Biochemist: What is the target, and where does the binder sit?

Structural biologist: It is a DUF1871 domain-containing protein from Acinetobacter. The binder, a nanobody, sits on a mostly helical surface that mixes aromatic and charged side chains. Every structure and binding outcome I describe is computed, not measured.

Biochemist: The target sequence is: MFTEENRHVSLLHAINKILIKDWDPLYIYRNPALQDEYEEYLPSLFRFICEQASETEIFEYLWWVENKVMEVKGNKTHTLKIAHLLKDLQED

The starting nanobody, our first parent, is: QLQLVESGGGLVQAGGSLRLSCTASGSIISAGWFRQGPGKEREFVAYIFIRVGVIYYADSVKGRFTISRDNAKNTLYLQMNSLKSEDTAVYYCAAGPRGNLGYEVWGKGTRVTVSS

Structure prediction before any mutation:
Amino acid sequence: MFTEENRHVSLLHAINKILIKDWDPLYIYRNPALQDEYEEYLPSLFRFICEQASETEIFEYLWWVENKVMEVKGNKTHTLKIAHLLKDLQED
Amino acid sequence: QLQLVESGGGLVQAGGSLRLSCTASGSIISAGWFRQGPGKEREFVAYIFIRVGVIYYADSVKGRFTISRDNAKNTLYLQMNSLKSEDTAVYYCAAGPRGNLGYEVWGKGTRVTVSS
Repeated sequence: MFTEENRHVSLLHAINKILIKDWDPLYIYRNPALQDEYEEYLPSLFRFICEQASETEIFEYLWWVENKVMEVKGNKTHTLKIAHLLKDLQED
Repeated sequence: QLQLVESGGGLVQAGGSLRLSCTASGSIISAGWFRQGPGKEREFVAYIFIRVGVIYYADSVKGRFTISRDNAKNTLYLQMNSLKSEDTAVYYCAAGPRGNLGYEVWGKGTRVTVSS
């Protein structure tokens, strides 16, 4: 039980780091006041990762958020890279 | 070629309920509902990421509308309760097909009219 919760907390931290440092479609990385900007996406991404979602499924979620929620023009190559980084957080 | 067919639109009194259906002819990984009211831009209503079960709603419909899916029938539903006149719109089903990243397929739409 406690080992499971420690793994969950570590995973959430790893996801958030990727969202701020690598994904960052709103360019908030250097603004300390905005470091919580992507927290609303953590529960969904945590679920994708824990459910062993494919790189394609993770991509479609990120792409939908960029285009429908944030309403920014995305770059499919960049978003695929982020999906790959998130997929790599999954353990065998 | 993936096809989406909506049904269930009609005339309903304010405060009433209506259930929309969208049947997909092929494999999809995400799907949802959008709507376009008279003289308005098309807007997001509800969306589901099917296998993982992540669901999003527009603020204007939270608590009143419910998106769900029947996997056996490859059918997406939108249960609309406590309908208001501002819900009057053509409702479109849209889906992300498996194997075509970032592409969206759209249905023809079904009209919902909410009378006072």

Numbering runs sequentially along each chain, not by an antibody scheme. Each variant is compared with the parent, the best design so far. True or false: V52Q with R98T strengthens predicted binding.

Structural biologist: Binder V52 rests against target R47, F48 and E51, its backbone hydrogen-bonding to R47, while binder R98 grazes target E57. False; predicted binding gets weaker. The variant has no reliable placement. Glutamine may suit valine's snug spot poorly, though either edit could be responsible.

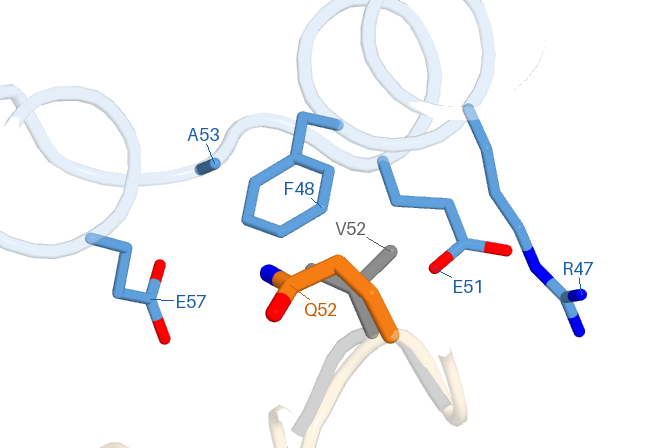
V52Q, with the old side chain gray, the new one orange, and target R47, F48 and E51 among the residues in blue. Throughout, dashed lines are the polar contacts of just the one model drawn; the text goes by what most predictions agree on, which may be fewer bonds.

Biochemist: Is Y47F predicted to bind more tightly or more loosely than the parent?

Structural biologist: Binder Y47 lies against target W64. Much more loosely, the prediction says, and the binding mode becomes uncertain. Only a hydroxyl is removed, and the ring contact doesn't explain so large a loss.

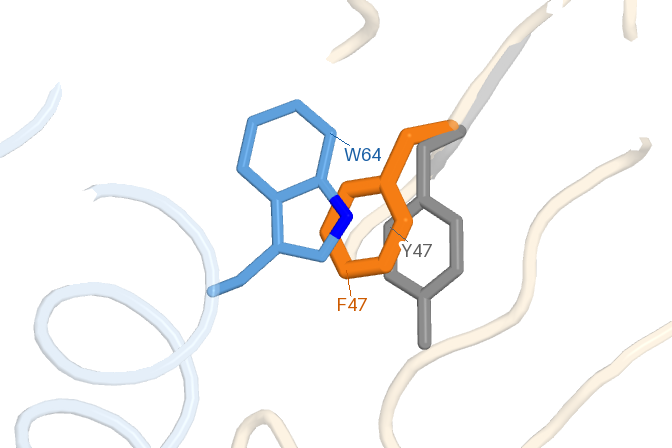
Y47F overlaid on the parent's pose, beside target W64.

Biochemist: Does Y47F with L101N push computed affinity up or down?

Structural biologist: Binder Y47 meets target W64; binder L101 touches target T56, F59 and L80 and makes a backbone hydrogen bond to K76. Down, as modelled. Asparagine probably serves that greasy patch poorly, yet the drop is smaller than with Y47F alone, and there is no dependable structure to explain why.

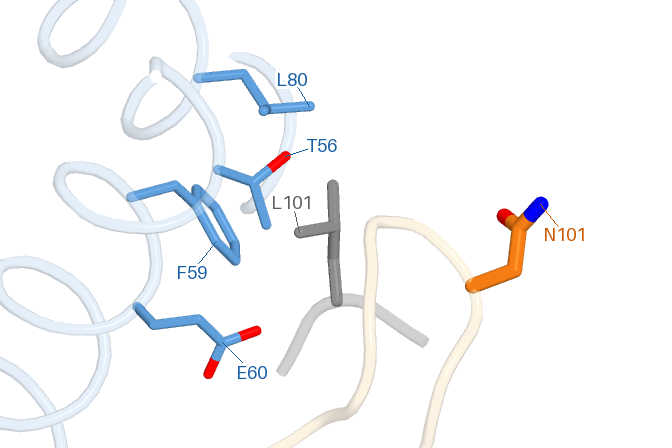
L101N overlaid on the parent's pose, near target T56, F59 and L80.

Biochemist: Would a variant with V54Q and N100T be expected to lose grip?

Structural biologist: Binder V54 nestles against target S44, R47 and F48, and binder N100 only brushes target E60. Yes, its predicted grip loosens greatly. The new contacts are unclear. I suspect the longer, polar side chain at 54, but the edits aren't separated.

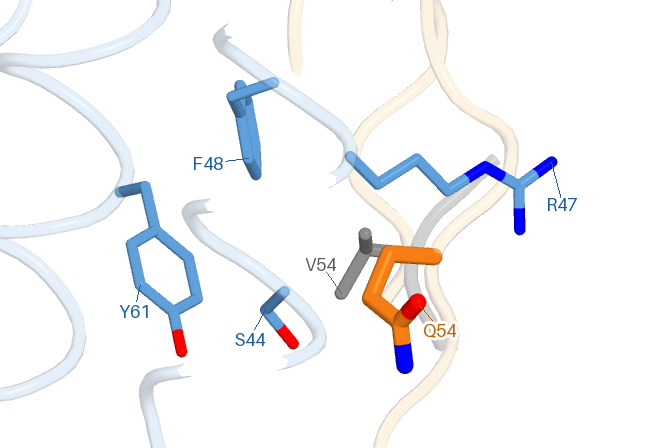
V54Q overlaid on the parent's pose, near target S44, R47 and F48.

Biochemist: Should L101Q with G102Q be avoided?

Structural biologist: Binder L101 covers the target patch around F59, and binder G102 hydrogen-bonds through its backbone to target E60. Yes, predicted binding drops sharply, with no settled pose. The pair may both sacrifice hydrophobic contact and crowd a backbone that approaches the target closely.

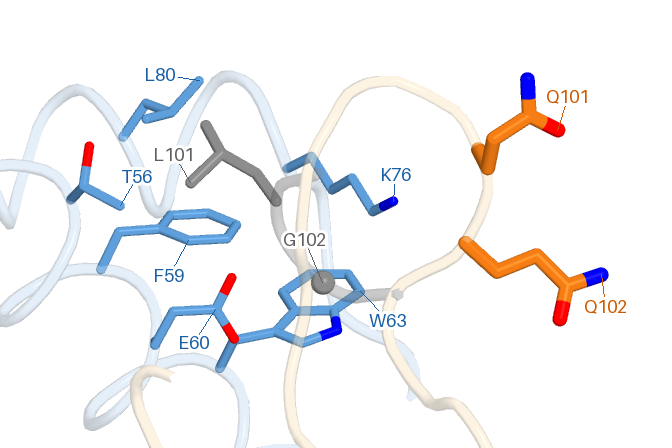
L101Q and G102Q overlaid on the parent's pose, near target F59, E60, W63 and L80.

Biochemist: Is V52Q with G53Q predicted to make the binder stick better?

Structural biologist: Binder V52 contacts target R47, F48 and E51, while its neighbor G53 just reaches R47. No, computed binding is much worse, and the variant can't be placed reliably. Both variants carrying V52Q lose ground, and replacing glycine may additionally strain this loop.

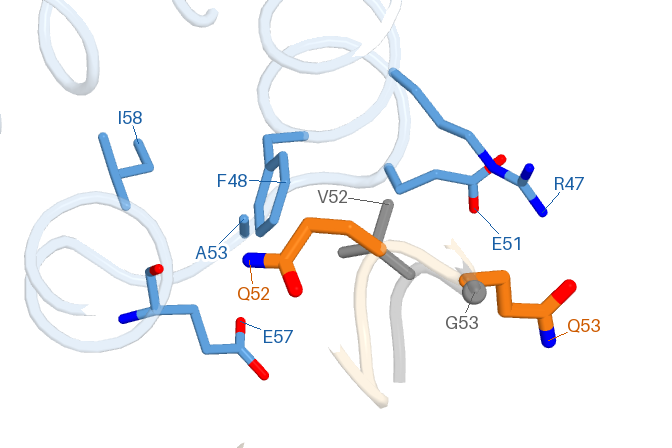
V52Q and G53Q overlaid on the parent's pose, near target R47, F48 and E51.

Biochemist: True or false: I29Y with G102V strengthens modelled binding.

Structural biologist: Both binder residues meet target E60, I29 by packing and G102 by a backbone hydrogen bond. False; predicted binding gets far weaker. No trustworthy pose emerges, but both edits add bulk, so crowding around E60 is plausible.

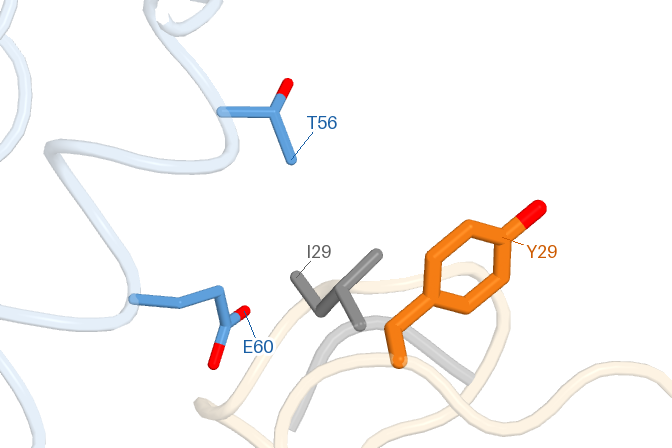
I29Y overlaid on the parent's pose, near target T56 and E60.

Biochemist: Is F49G with V54Y expected to bind more tightly or more loosely?

Structural biologist: Binder F49 sits among target F48, Y61 and W64, with binder V54 alongside on target S44, R47 and F48. Far more loosely, by prediction, and with no clear docking position. Glycine presumably leaves a hole in the aromatic cluster that a tyrosine at 54 cannot make up for.

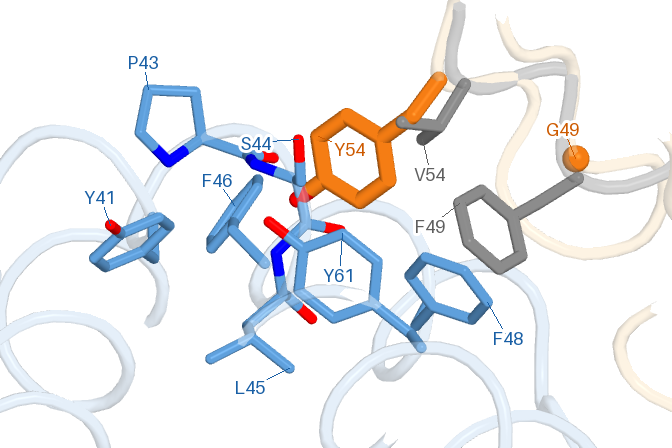
V54Y and F49G overlaid on the parent's pose, near target S44, F48 and Y61.

Biochemist: Does Y47I with G102T move modelled affinity up or down?

Structural biologist: Binder Y47 leans on target W64, and the binder's G102 backbone bonds to target E60. Down steeply, in the prediction. The arrangement is uncertain. A branched residue may fit badly at 102, but losing Y47 could be enough by itself.

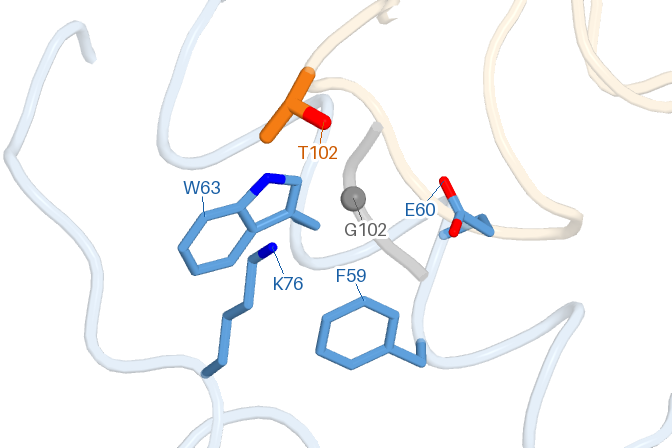
G102T overlaid on the parent's pose, near target F59, E60, W63 and K76.

Biochemist: Would R98S with N100E loosen the computed grip?

Structural biologist: Binder R98 and N100 only skim target E57 and E60, respectively. No, the predicted grip tightens, and this variant becomes the parent. Neither new residue holds a steady contact. Binder S30 gains a hydrogen bond to target E60, while binder L101 loses its contacts with target T56, F59 and K76. The loop may resettle, but these contacts don't clearly explain the gain.

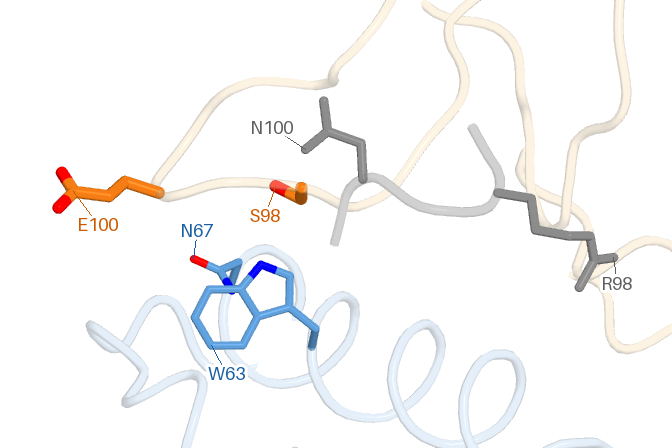
R98S and N100E near target W63 and N67, with the old binder overlaid on the new pose.

Biochemist: Should S30Y with F49N be avoided?

Structural biologist: Binder S30 now hydrogen-bonds to target E60 through side chain and backbone, and binder F49 contacts target F48, Y61 and W64. Yes, expected binding falls a long way. No pose is convincing. Asparagine is probably too small and polar for the aromatic cluster, and tyrosine may disturb the bonds to E60.

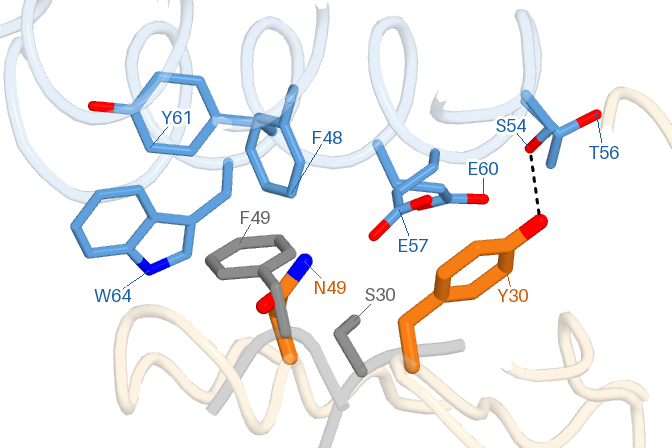
F49N and S30Y with target F48, E60, Y61 and W64.

Biochemist: Is F49M with S98M expected to make it stick better?

Structural biologist: Binder F49 occupies that same cluster, and binder S98 has no lasting target contact. No, predicted binding is much worse, with the placement unresolved. Methionine is hydrophobic, so the flat ring may be what matters, although position 49 doesn't change alone here.

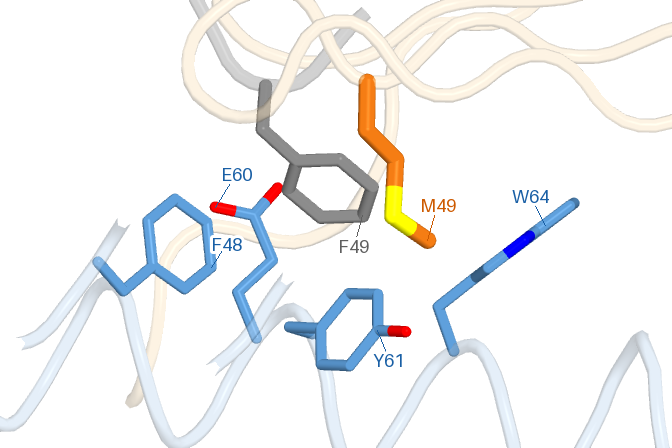
F49M with target F48, Y61 and W64.

Biochemist: True or false: Y103V strengthens computed binding.

Structural biologist: Binder Y103 makes no consistent contact with the target. True, predicted binding improves greatly, and this is the new parent. V103 merely grazes target K76, but binder L101 gains packing against target F59 and L80 and a backbone hydrogen bond to K76. Binder S30 loses its hydrogen bond to target E60. The smaller residue probably helps indirectly, letting the loop seat its leucine.

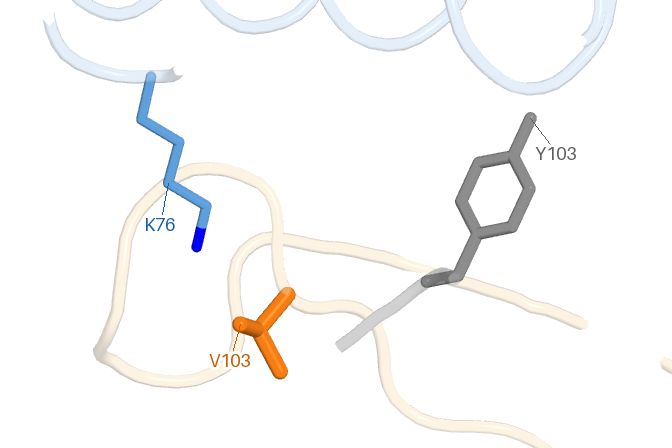
Y103V near target K76, with the old binder overlaid on the new pose.

Biochemist: Is R51L with G102A predicted to bind more tightly or more loosely than this parent?

Structural biologist: Binder R51 forms a salt bridge with target E57 and hydrogen-bonds to the backbone of target E51 and Q52. The binder's G102 backbone bonds to target E60 and W63. Much more loosely, as modelled. Binder L51 touches target A53 and E57, with a backbone bond to E57. Binder A102 keeps the E60 bond and presses on target F59, W63 and K76, while binder L101 loses its bond to K76. The added packing apparently cannot repay the lost polar interactions.

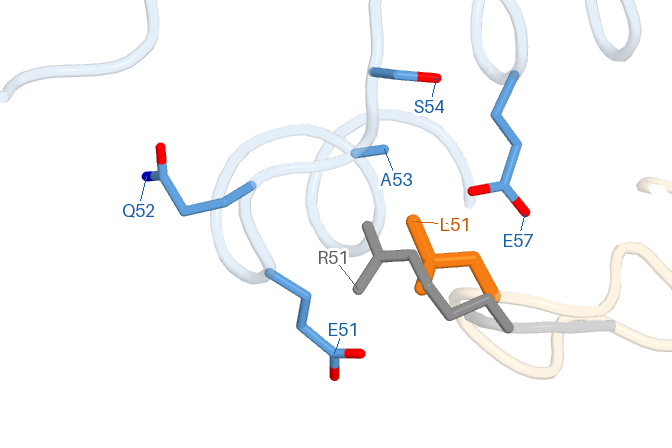
R51L with target E51, Q52, A53 and E57.

Biochemist: Does R51K with G102V push expected affinity up or down?

Structural biologist: Binder R51 ties into target E57 and the nearby backbone, and binder G102 into target E60 and W63. Far down, by prediction, leaving no dependable pose. Lysine keeps the charge but lacks arginine's spread of hydrogen-bond donors, and valine may crowd position 102; either could matter.

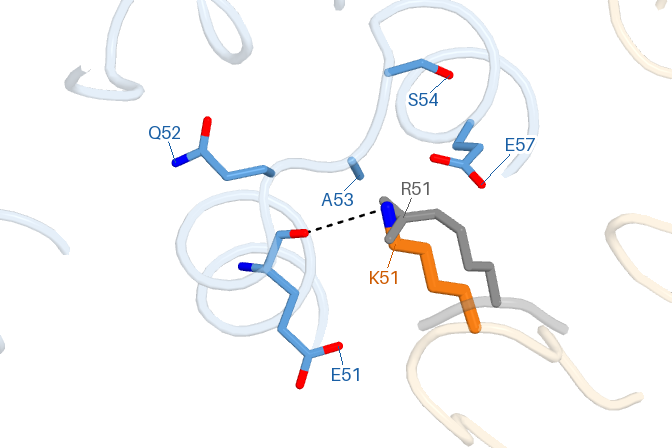
R51K with target E51, Q52 and E57.

Biochemist: Would R51K with E100N be predicted to lose grip?

Structural biologist: Binder R51 has those same partners, and in this parent binder E100 forms a salt bridge with target K76. Yes, the computed grip loosens severely. New contacts can't be assigned. The recurring loss suggests that charge alone is insufficient at 51, though removing the bridge to K76 may contribute.

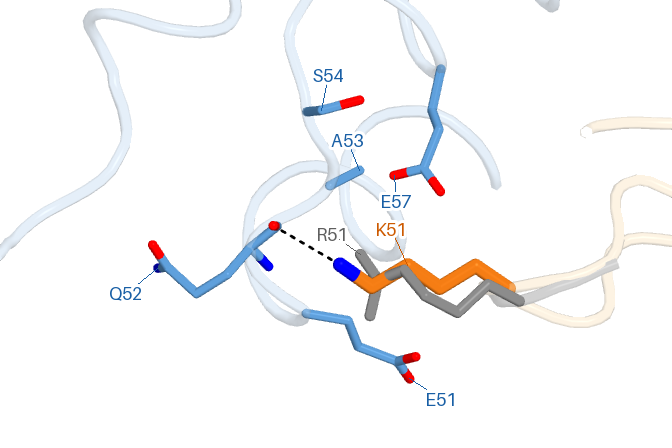
R51K beside target E51, Q52, A53, S54 and E57.

Biochemist: Should G99D be avoided?

Structural biologist: Binder G99 has no regular partner on the target. Not necessarily; it is predicted to be neutral, and the parent stays. Aspartate finds no partner either, so it probably faces solvent.

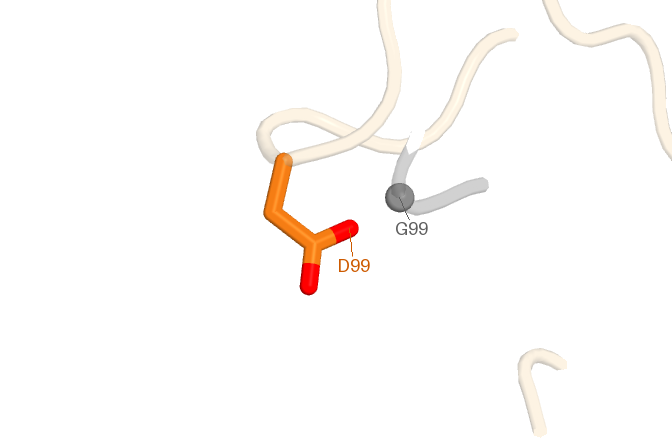
G99D, with no target residue close enough to be drawn.

Biochemist: Is Y47V expected to make the binder stick better?

Structural biologist: Binder Y47 still lies against target W64. No, it makes predicted binding worse. Valine also reaches W64, perhaps covering it less well. Size can't be the whole story, since phenylalanine also fares badly in the starting design; tyrosine's ring and hydroxyl may both count.

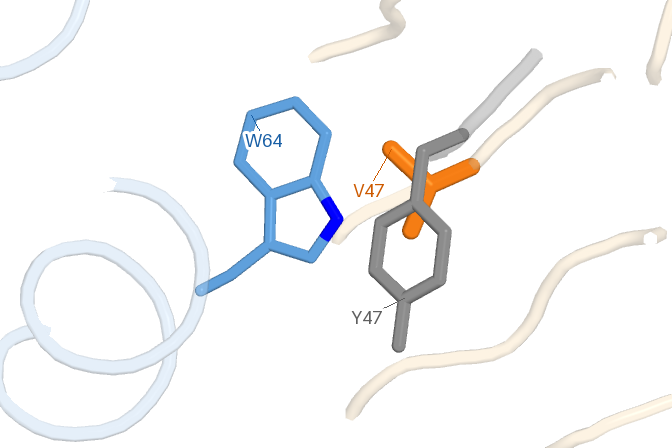
Y47V with target W64.

Biochemist: True or false: Y56Q with G96A strengthens modelled binding.

Structural biologist: Binder Y56 hydrogen-bonds to target S44 and Y61 and rests on Y61 and W64, while binder G96 has no stable contact. True, predicted binding improves, and both edits are kept. Binder Q56 retains the S44 bond and W64 contact but gives up Y61. Binder A96 brushes target E60, and binder I29 loses a contact with target T56. Alanine may steady the loop, but the contacts don't explain the gain, and neither edit can take sole credit.

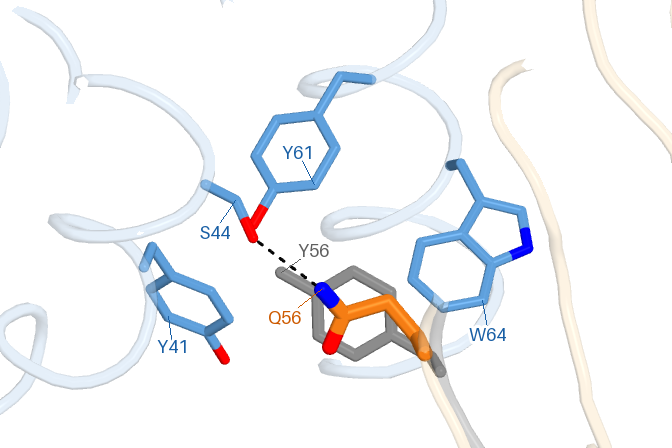
Y56Q with target S44, Y61 and W64.

Biochemist: Which design comes out best overall?

Structural biologist: That variant, carrying Y56Q, G96A, R98S, N100E and Y103V. It is predicted to bind far better than the start, with a confidently modelled interface. Its sequence is: QLQLVESGGGLVQAGGSLRLSCTASGSIISAGWFRQGPGKEREFVAYIFIRVGVIQYADSVKGRFTISRDNAKNTLYLQMNSLKSEDTAVYYCAAAPSGELGVEVWGKGTRVTVSS

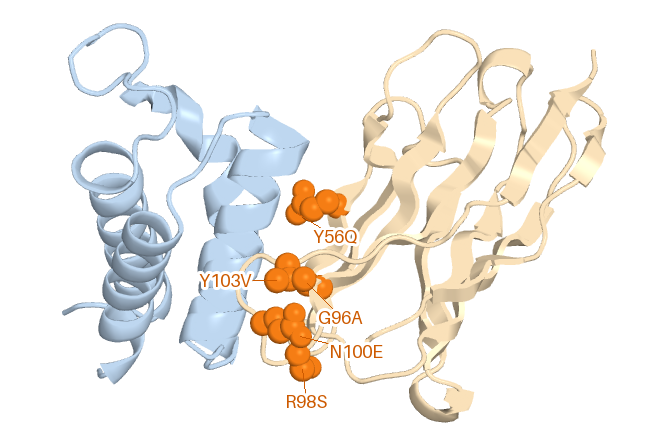
The whole final complex, target pale blue and binder pale orange, with side chains that differ from the start as orange spheres.

Biochemist: So what does this target want from a binder?

Structural biologist: The predictions favor aromatic cover for target F48, Y61 and W64, supplied by binder F49, with binder Y47 and F44 also on W64. They favor compact valines at binder 52 and 54 beside target R47 and F48, and accept glutamine at binder 56 to bond with target S44. Arginine at binder 51 engages both target E57 and the nearby backbone, while binder F34 and E104 meet target K68.

They also favor leucine at binder 101 against target T56, F59 and L80, glycine at binder 102 beside target E60, and valine over tyrosine at binder 103. They argue against replacing binder Y47, F49 or R51, putting polar residues at the hydrophobic anchors, or adding bulk at 102, although much of that evidence comes from paired edits. The predicted gains all involve loop positions with little direct contact, which may help seat the residues that carry the interface.